User: A tyrosine sits on a strand at the site I want to bind on aspartate kinase from Bdelloidea, and I have an 89-residue minibinder to vary.

The target sequence is: MAKSATLTLDLLKENFVICRLSPSSSLPSWAFTGPFYSITKTNDELSIITMDNNQLPKDIQCERNWKCFKLLGPFPFDITGVLTSVLNPLAKADVGILAISTFDTDYVMVKDNNLQVAIDVLKQHGHTINV

The starting binder is: GREVLKRERIREGKLTYRFMAVRDENGKVWVTARVYPNKSPPPVPIQFEYNSLIDAKDASDEELEKLFAEGRKFLREAVKQAGFEELLQ

Here is the predicted structure of the unmutated complex.
Amino acid sequence: MAKSATLTLDLLKENFVICRLSPSSSLPSWAFTGPFYSITKTNDELSIITMDNNQLPKDIQCERNWKCFKLLGPFPFDITGVLTSVLNPLAKADVGILAISTFDTDYVMVKDNNLQVAIDVLKQHGHTINV
Amino acid sequence: GREVLKRERIREGKLTYRFMAVRDENGKVWVTARVYPNKSPPPVPIQFEYNSLIDAKDASDEELEKLFAEGRKFLREAVKQAGFEELLQ
């Protein structure tokens, strides 16, 4: 049966933004910046998560001041509950999140003004946070 | 609990594109495309996704093929813009 995982999360030092562009927009070069970026195209939008940087146009719709945790593992063979063990304590503390999965792992983002609360509740739940 | 209408995997160089079209209980069809590295990840993780939501009445096989091609085009362009064009060969 699956065991409760003790996860190590890296807090990335960069600040992140999530921006909304028209679905017909070309892919902007400023989106491909920093240690992590996520780009999703839908019928309704071109959605970009990237490191905050000086090349962002001033007239685009963005939510700034996101901090990012990278989940380092361990990832037990029966990976059920790994991401949930991070998201549930945050939800219980009323901390808004964005969660993005990649091939290798998950990234969990919180607003900067919730960062200390997020760190505290994750540590209280048994996780290790590398700052 | 939905119906998979179409599923496809395409390898291009060191990357794999995964496509899926799924009908939900509300008569909507979710078309999703993502791209994954076959082996070692690139220095910056690839997180590129194409999603399209259409009514089931518009979800002919021809339309789904068009959306898959559109998704592949978008994902390939994102890979190139990220500086990972060598992964496409």

How do they fit together?

Advisor: Every structure and binding outcome here is computed, and none is backed by experiment. The binder's fourth strand pairs with the target's strand through backbone hydrogen bonds to Ile39 and Lys41, near that tyrosine, Tyr37. The binder's first helix covers target Leu27 and Phe32, while its third strand reaches target Ser101 and Phe103. Each variant is compared with the working design, the best so far.

User: Is this binder improved by p.Ile46Phe?

Advisor: It appears so, with a large predicted gain. Binder Ile46 has no steady contact, whereas phenylalanine packs against target Tyr37, replacing binder Val44 there. Binder Pro45 and Gln47 also gain backbone hydrogen bonds to that tyrosine. The aromatic contact probably helps extend the strand pairing. This becomes the working design.

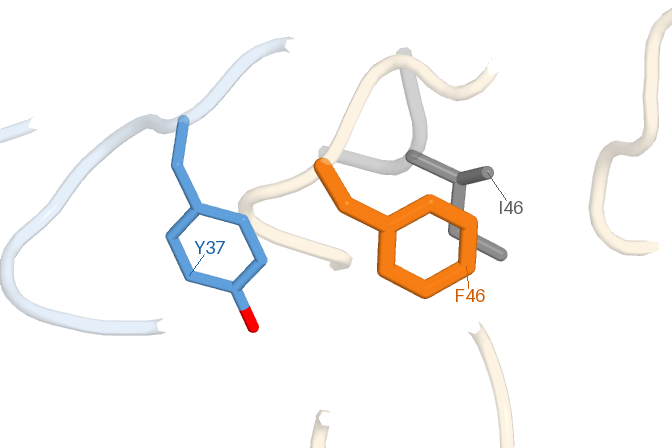
The p.Ile46Phe replacement beside target Tyr37, with the old side chain gray, the new one orange and the target blue. Each close-up shows one of several predicted models, with close polar atoms joined by dashes; the text goes by what most predictions agree on, which may be fewer bonds.

User: Characterise the binding outcome of p.Asn51Ile.

Advisor: Improved binding is predicted. Isoleucine keeps the backbone bond to target Lys41 and the contact with target Thr42, and takes over target Thr40 from binder Glu49. A branched, nonpolar side chain suits a strand and plausibly fits the threonines' methyl groups. The working design takes it on.

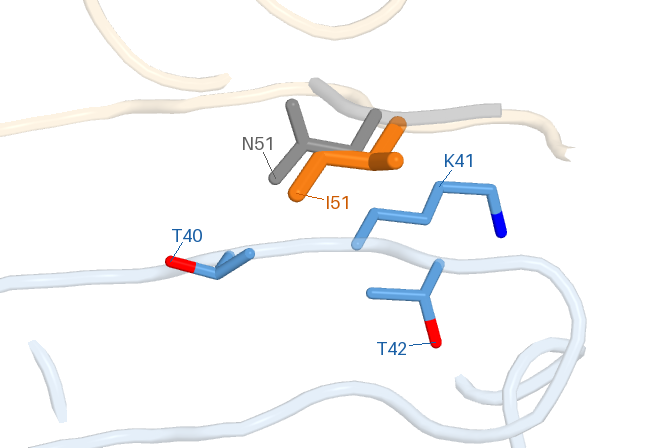
The p.Asn51Ile replacement with target Thr40, Lys41 and Thr42.

User: I only have budget for variants that improve binding. Does p.Tyr36His with p.Pro43Ala, p.Gln47Arg and p.Phe48Leu qualify?

Advisor: It doesn't; predicted binding goes down. Binder Phe48 spans target Phe32, Tyr37 and Ile39, but leucine reaches only Ile39. Binder Arg47 trades bonds to target Ser38 for one to the Ser101 backbone, and binder His36 still meets target Phe103. Losing the ring at 48 is a plausible cause, though it is not isolated.

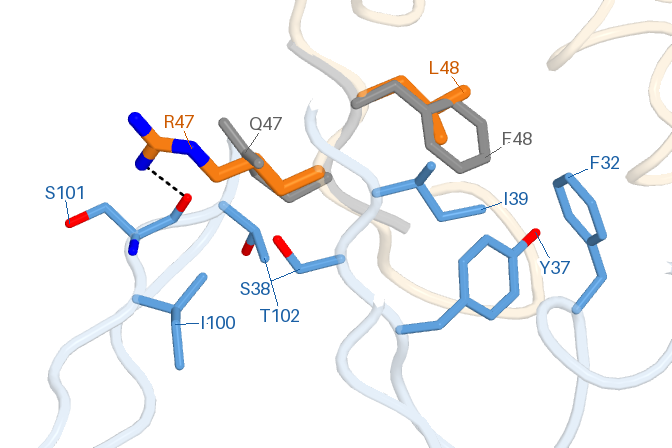
The p.Gln47Arg and p.Phe48Leu replacements among target Phe32, Tyr37, Ser38, Ile39 and Ser101.

User: Before I put p.Arg2Lys with p.Gln47His, p.Leu53Lys and p.Gln81Ala on the order sheet, does that hurt binding?

Advisor: No, it is predicted to help. Binder His47 keeps the strand pairing and adds a hydrogen bond to the target Ser101 backbone, giving up the side-chain bond to target Ser38. Binder Lys53 keeps the backbone bond to target Asn43, binder Ala81 still meets target Leu27 and Phe32, and binder Lys2 has no steady contact. No one replacement can take the credit, and all four enter the working design.

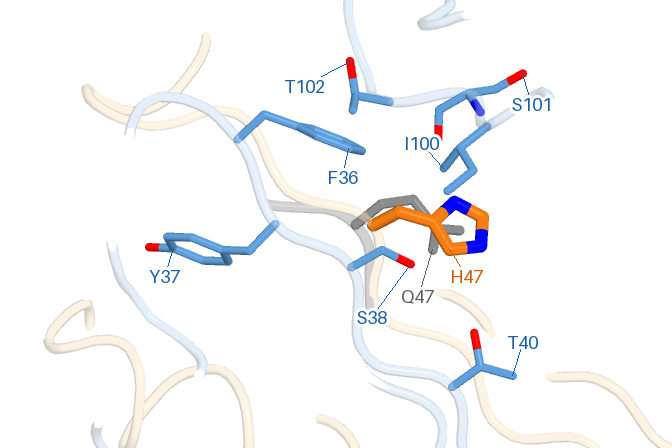
The p.Gln47His replacement near target Tyr37, Ser38, Ile100 and Ser101.

User: Do p.Arg34His, p.Phe46Ala, p.Ile51Gln and p.Ala82Ile together improve it?

Advisor: It appears not; predicted binding worsens sharply. Binder His34 loses the arginine's bond to target Ser101, and binder Gln51 no longer packs against target Thr40 and Thr42. Binder Ala46 still touches target Tyr37, but offers far less surface than a ring, while binder Ile82 stays against target Phe32. Several losses may add up.

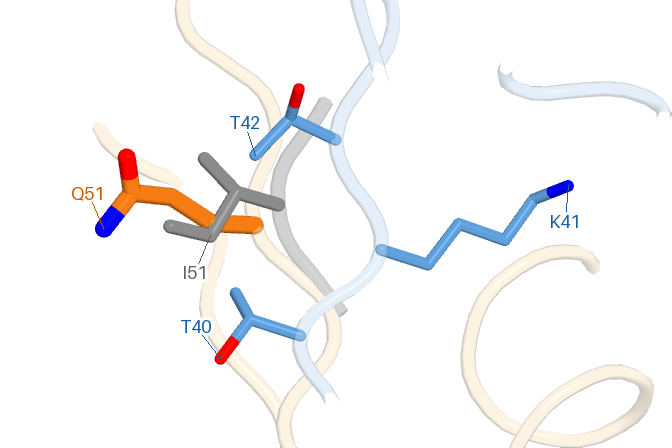
The p.Ile51Gln replacement with target Thr40, Lys41 and Thr42.

User: What is the binding outcome of p.Ser52Lys?

Advisor: Essentially unchanged binding is predicted. The serine's hydrogen bond to target Asn43 gives way to lysine packing against the same residue, apparently an even trade. The working design keeps serine.

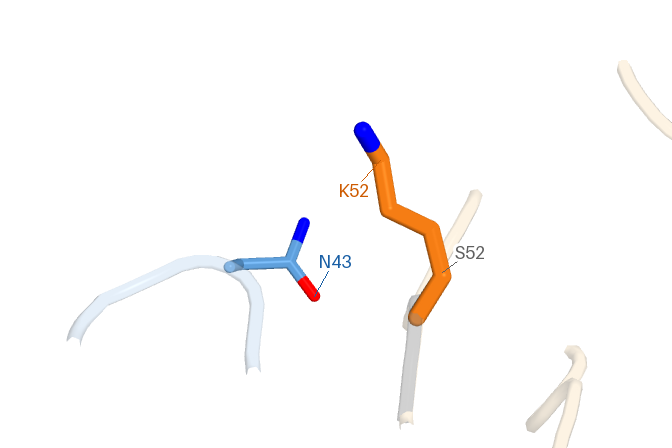
The p.Ser52Lys replacement beside target Asn43.

User: Does p.Lys53Thr qualify for my budget?

Advisor: It doesn't; predicted binding is flat. This position bonds to target Asn43 through its backbone, which threonine supplies as readily as lysine or the original leucine. Lysine stays.

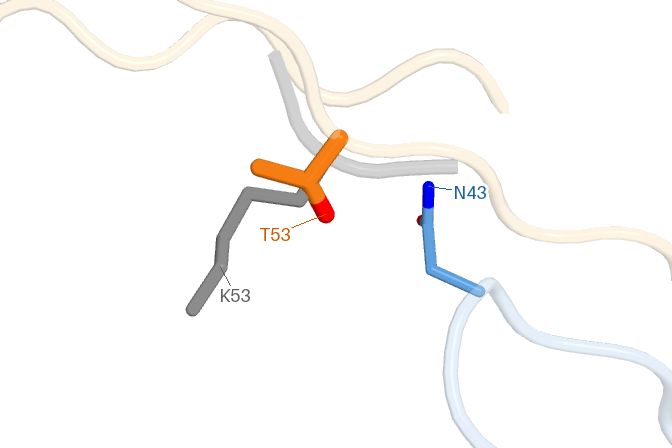
The p.Lys53Thr replacement beside target Asn43.

User: Before I order p.Pro37Asp with p.Val44Ile, p.Glu49Gln and p.Phe84Ser, does that hurt binding?

Advisor: Yes, binding is expected to suffer. Binder Asp37 loses the proline's contact with target Phe103, binder Ile44 loses target Pro35, and binder His47 drops its bond to target Ser101. Binder Ser84 gives up a faint touch on target Tyr37. Binder Gln49 gains a hydrogen bond to target Thr40, but that seems insufficient compensation.

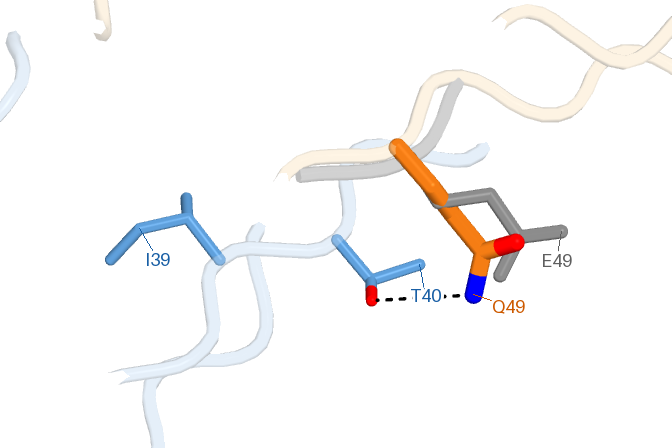
The p.Glu49Gln replacement with target Ile39 and Thr40.

User: Is the binder improved by p.Tyr50Phe?

Advisor: It appears not; the prediction hardly changes. Either ring only grazes target Lys41, so the hydroxyl probably contributes little. Tyrosine stays.

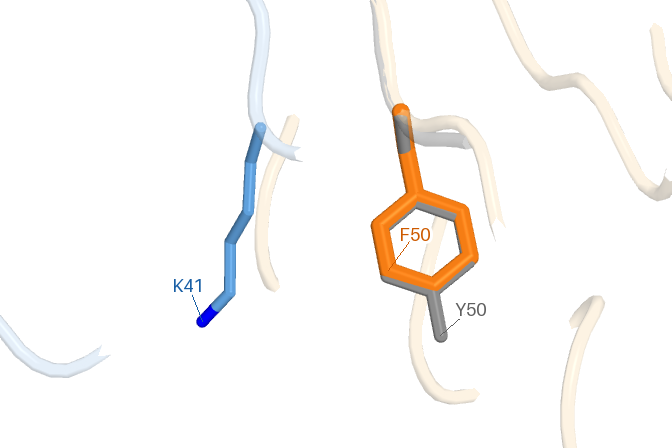
The p.Tyr50Phe replacement beside target Lys41.

User: Characterise p.His47Trp with p.Phe74Ile, p.Ala82Met and p.Phe84Leu.

Advisor: Severely impaired binding is predicted, with no reliable placement of the binder, so the new contacts are unknown. Tryptophan may crowd the spot where binder His47 meets target Ser38 and Ile100. Isoleucine may poorly replace binder Phe74 against target Leu27, Lys41 and Leu46. Both ideas are inferences.

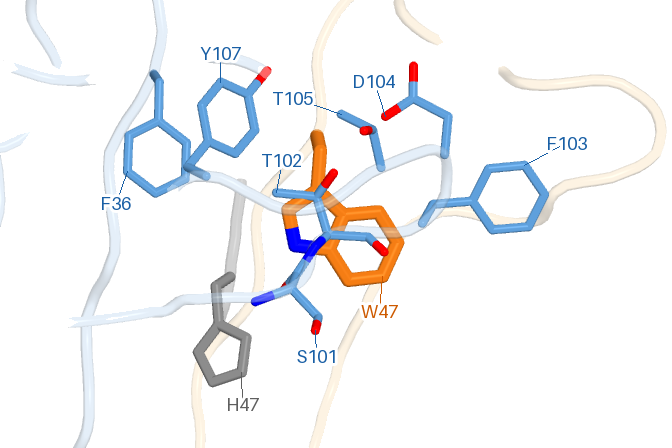
The p.His47Trp replacement, laid onto the earlier design's pose, near target Phe36, Ser101, Thr102 and Tyr107.

User: Does p.Arg34Lys with p.Pro45Glu, p.Phe46Leu and p.Ala81Gly earn a place in my budget?

Advisor: It doesn't; predicted binding falls. Binder Glu45 gains a salt bridge to target Lys70 and a hydrogen bond to target Tyr107. However, binder Leu46 loses target Tyr37, and binder His47 loses its backbone bond there. Binder Lys34 only brushes target Ser101, and binder Gly81 only brushes target Phe32. The new polar contacts apparently cannot offset these losses.

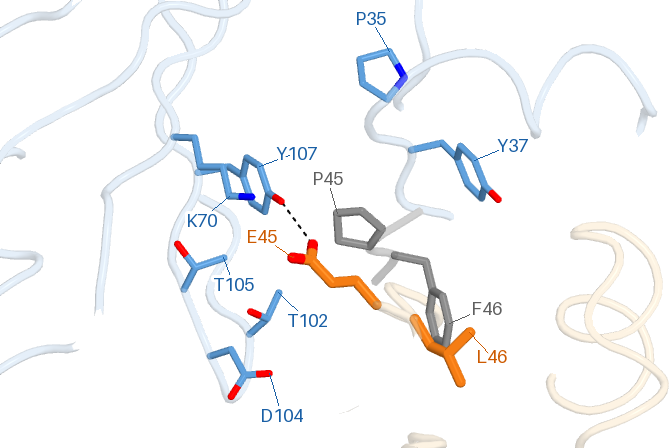
The p.Pro45Glu and p.Phe46Leu replacements with target Tyr37, Lys70 and Tyr107.

User: Would ordering p.Lys39Arg with p.Val44Thr, p.Glu49Met and p.Tyr50Phe cost me any binding?

Advisor: Yes, predicted binding suffers. Binder Thr44 loses the valine's contact with target Pro35, and binder His47 switches a hydrogen bond from target Ser101 to Ser38. Binder Met49 and Phe50 gain packing against target Thr40 and Lys41 respectively, while binder Arg39 makes no steady contact. With both gains and losses, the contacts do not clearly explain the decline.

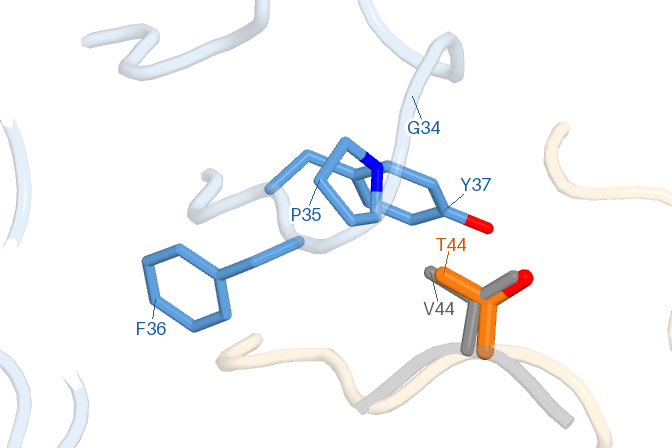
The p.Val44Thr replacement near target Pro35 and Tyr37.

User: Does p.Phe74Asp improve the binder?

Advisor: It appears not; predicted binding worsens drastically, and no trustworthy pose emerges. Binder Phe74 rests against target Leu27, Lys41 and Leu46. Aspartate removes the ring and puts a charge into a largely oily patch, which the nearby lysine apparently cannot rescue. As a lone replacement, it shows that this position matters.

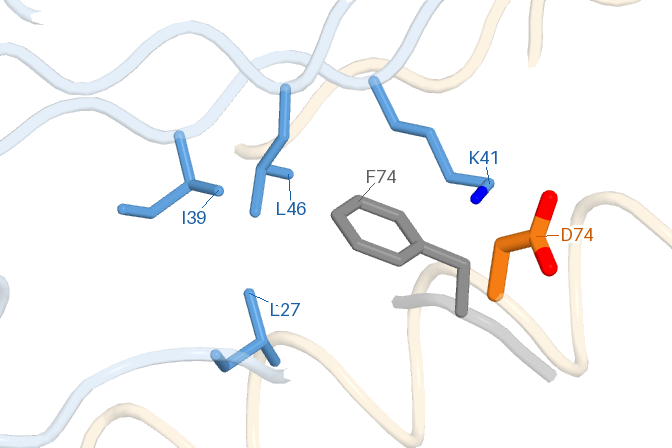
The p.Phe74Asp replacement, laid onto the earlier design's pose, with target Leu27, Ile39, Lys41 and Leu46.

User: How would you characterise p.Pro42Val?

Advisor: Binding is predicted to stay about the same. The proline has no steady contact, and valine only skims target Asp104. Binder Pro45 takes over from Val44 against target Tyr37, suggesting that this loop can rearrange at little cost. Proline stays.

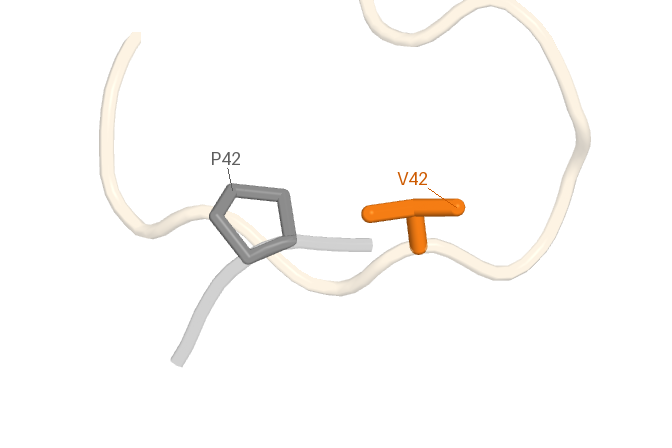
The p.Pro42Val replacement, with the old binder laid onto the new pose and no target residue close enough to draw.

User: On the same budget, does p.His47Asn with p.Phe74Tyr, p.Ala82Ile and p.Phe84Asn qualify?

Advisor: It doesn't; predicted binding drops steeply. Binder Asn47 keeps the strand pairing but loses target Ile100 and Ser101. Binder Tyr74 loses target Leu46, perhaps because a hydroxyl suits that patch poorly. Binder Ile82 still meets target Phe32, and binder Asn84 has no steady contact. Each variant that enlarges Ala82 has fared badly, though always alongside other replacements.

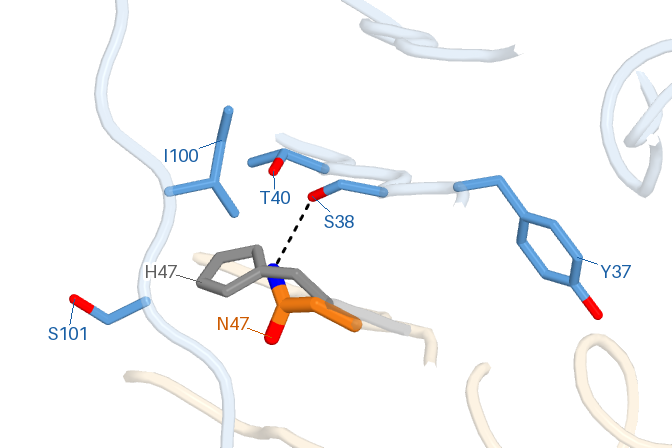
The p.His47Asn replacement near target Ser38, Ile100 and Ser101.

User: Before p.Lys80Arg goes on the order sheet, does it hurt binding?

Advisor: No, it is essentially neutral in the prediction. Neither side chain at this helix position makes steady contact with the target, and the charge is preserved. Lysine stays.

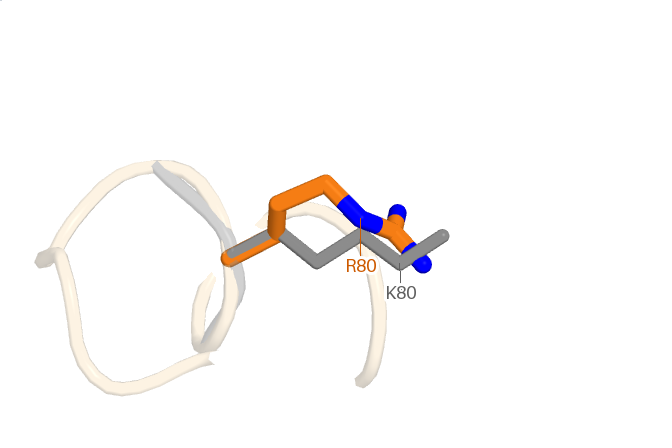
The p.Lys80Arg replacement, with no target residue close enough to draw.

User: Is the binder improved by p.Arg34Tyr with p.Glu49Tyr, p.Ser52Asn and p.Ala81Phe?

Advisor: It appears not; predicted binding is much worse. Binder Tyr34 loses the bond to target Ser101, and binder His47 loses both target Ser101 and Ile100. Binder Tyr49 adds packing on target Thr40, binder Asn52 still bonds to target Asn43, and binder Phe81 additionally reaches target Ser29. The extra bulk may displace more useful contacts.

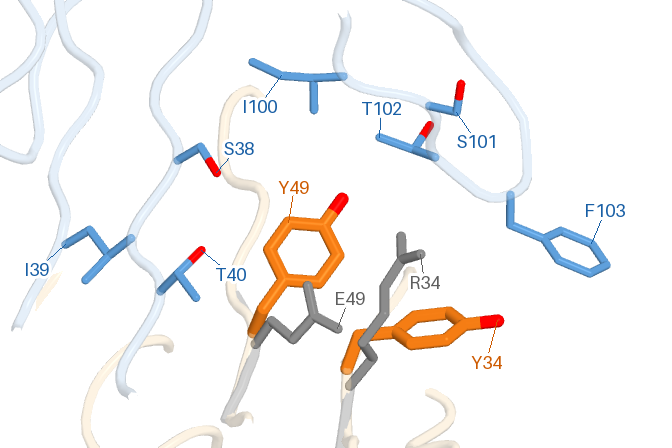
The p.Glu49Tyr and p.Arg34Tyr replacements near target Thr40, Ile100, Ser101 and Phe103.

User: Characterise the outcome of p.Phe84Leu alone.

Advisor: Unchanged binding is predicted. The phenylalanine only grazes target Tyr37, and leucine has no steady contact. This suggests that the other replacements caused the collapse of the earlier variant containing it. Phenylalanine stays.

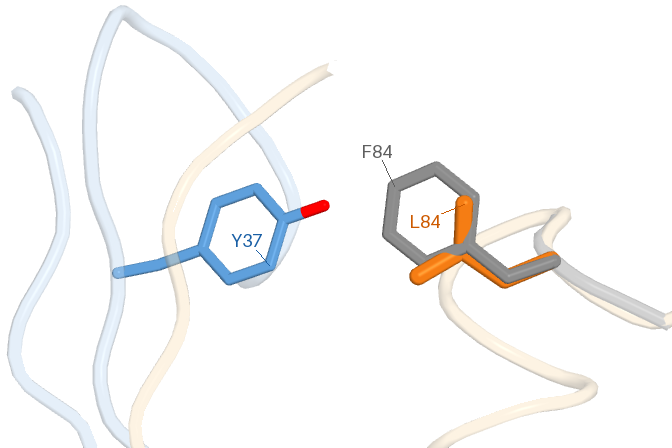
The p.Phe84Leu replacement near target Tyr37.

User: Does p.Pro37Ala with p.Ile51Asn, p.Glu77Gln and p.Ala81Ile qualify as an improvement?

Advisor: It doesn't; predicted binding is flat, so the working design stands. Binder Ala37 loses target Phe103 and binder Asn51 loses target Thr40, while binder Gln77 and Ile81 keep their predecessors' contacts. Elsewhere, binder Glu49, Phe74 and Ala78 gain packing on target Thr40, Ile39 and Phe32 respectively. That may offset the reversal of the helpful replacement at 51.

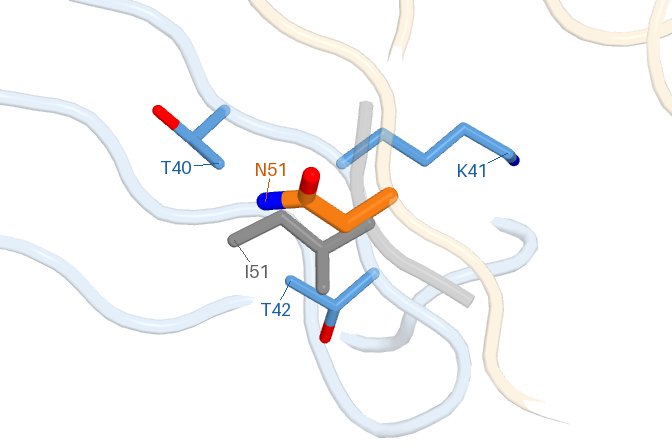
The p.Ile51Asn replacement with target Thr40, Lys41 and Thr42.

User: Which design is best overall?

Advisor: The one carrying p.Arg2Lys, p.Ile46Phe, p.Gln47His, p.Asn51Ile, p.Leu53Lys and p.Gln81Ala. It is predicted to bind far better than the start, with a confidently modelled interface.

Its sequence is: GKEVLKRERIREGKLTYRFMAVRDENGKVWVTARVYPNKSPPPVPFHFEYISKIDAKDASDEELEKLFAEGRKFLREAVKAAGFEELLQ

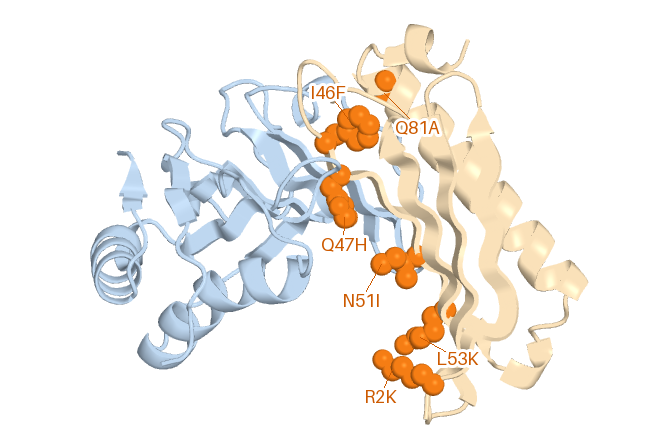
The whole final complex, with the target pale blue, the binder pale orange and side chains that differ from the start as orange spheres.

User: What does this target want from a binder?

Advisor: The predictions favor a strand whose backbone pairs with target Tyr37, Ile39 and Lys41, supported by nonpolar packing. The clearest evidence is for binder Phe46 against target Tyr37, Phe74 against target Leu27 and Leu46, and, less strongly, Ile51 against target Thr40 and Thr42.

Combined variants also suggest keeping binder Phe48 over target Phe32, Tyr37 and Ile39, binder Arg34 and His47 as hydrogen-bond partners for the target Ser101 backbone, binder Val44 beside target Pro35, and a small residue at binder position 82. Binder positions 42, 50, 52, 53, 80 and 84 tolerate the single replacements tried, without predicted gain.

The predictions disfavor aspartate at binder position 74 and, more tentatively, shrinking the rings at 46 and 48 or adding peripheral contacts at the expense of the central packing and strand pairing.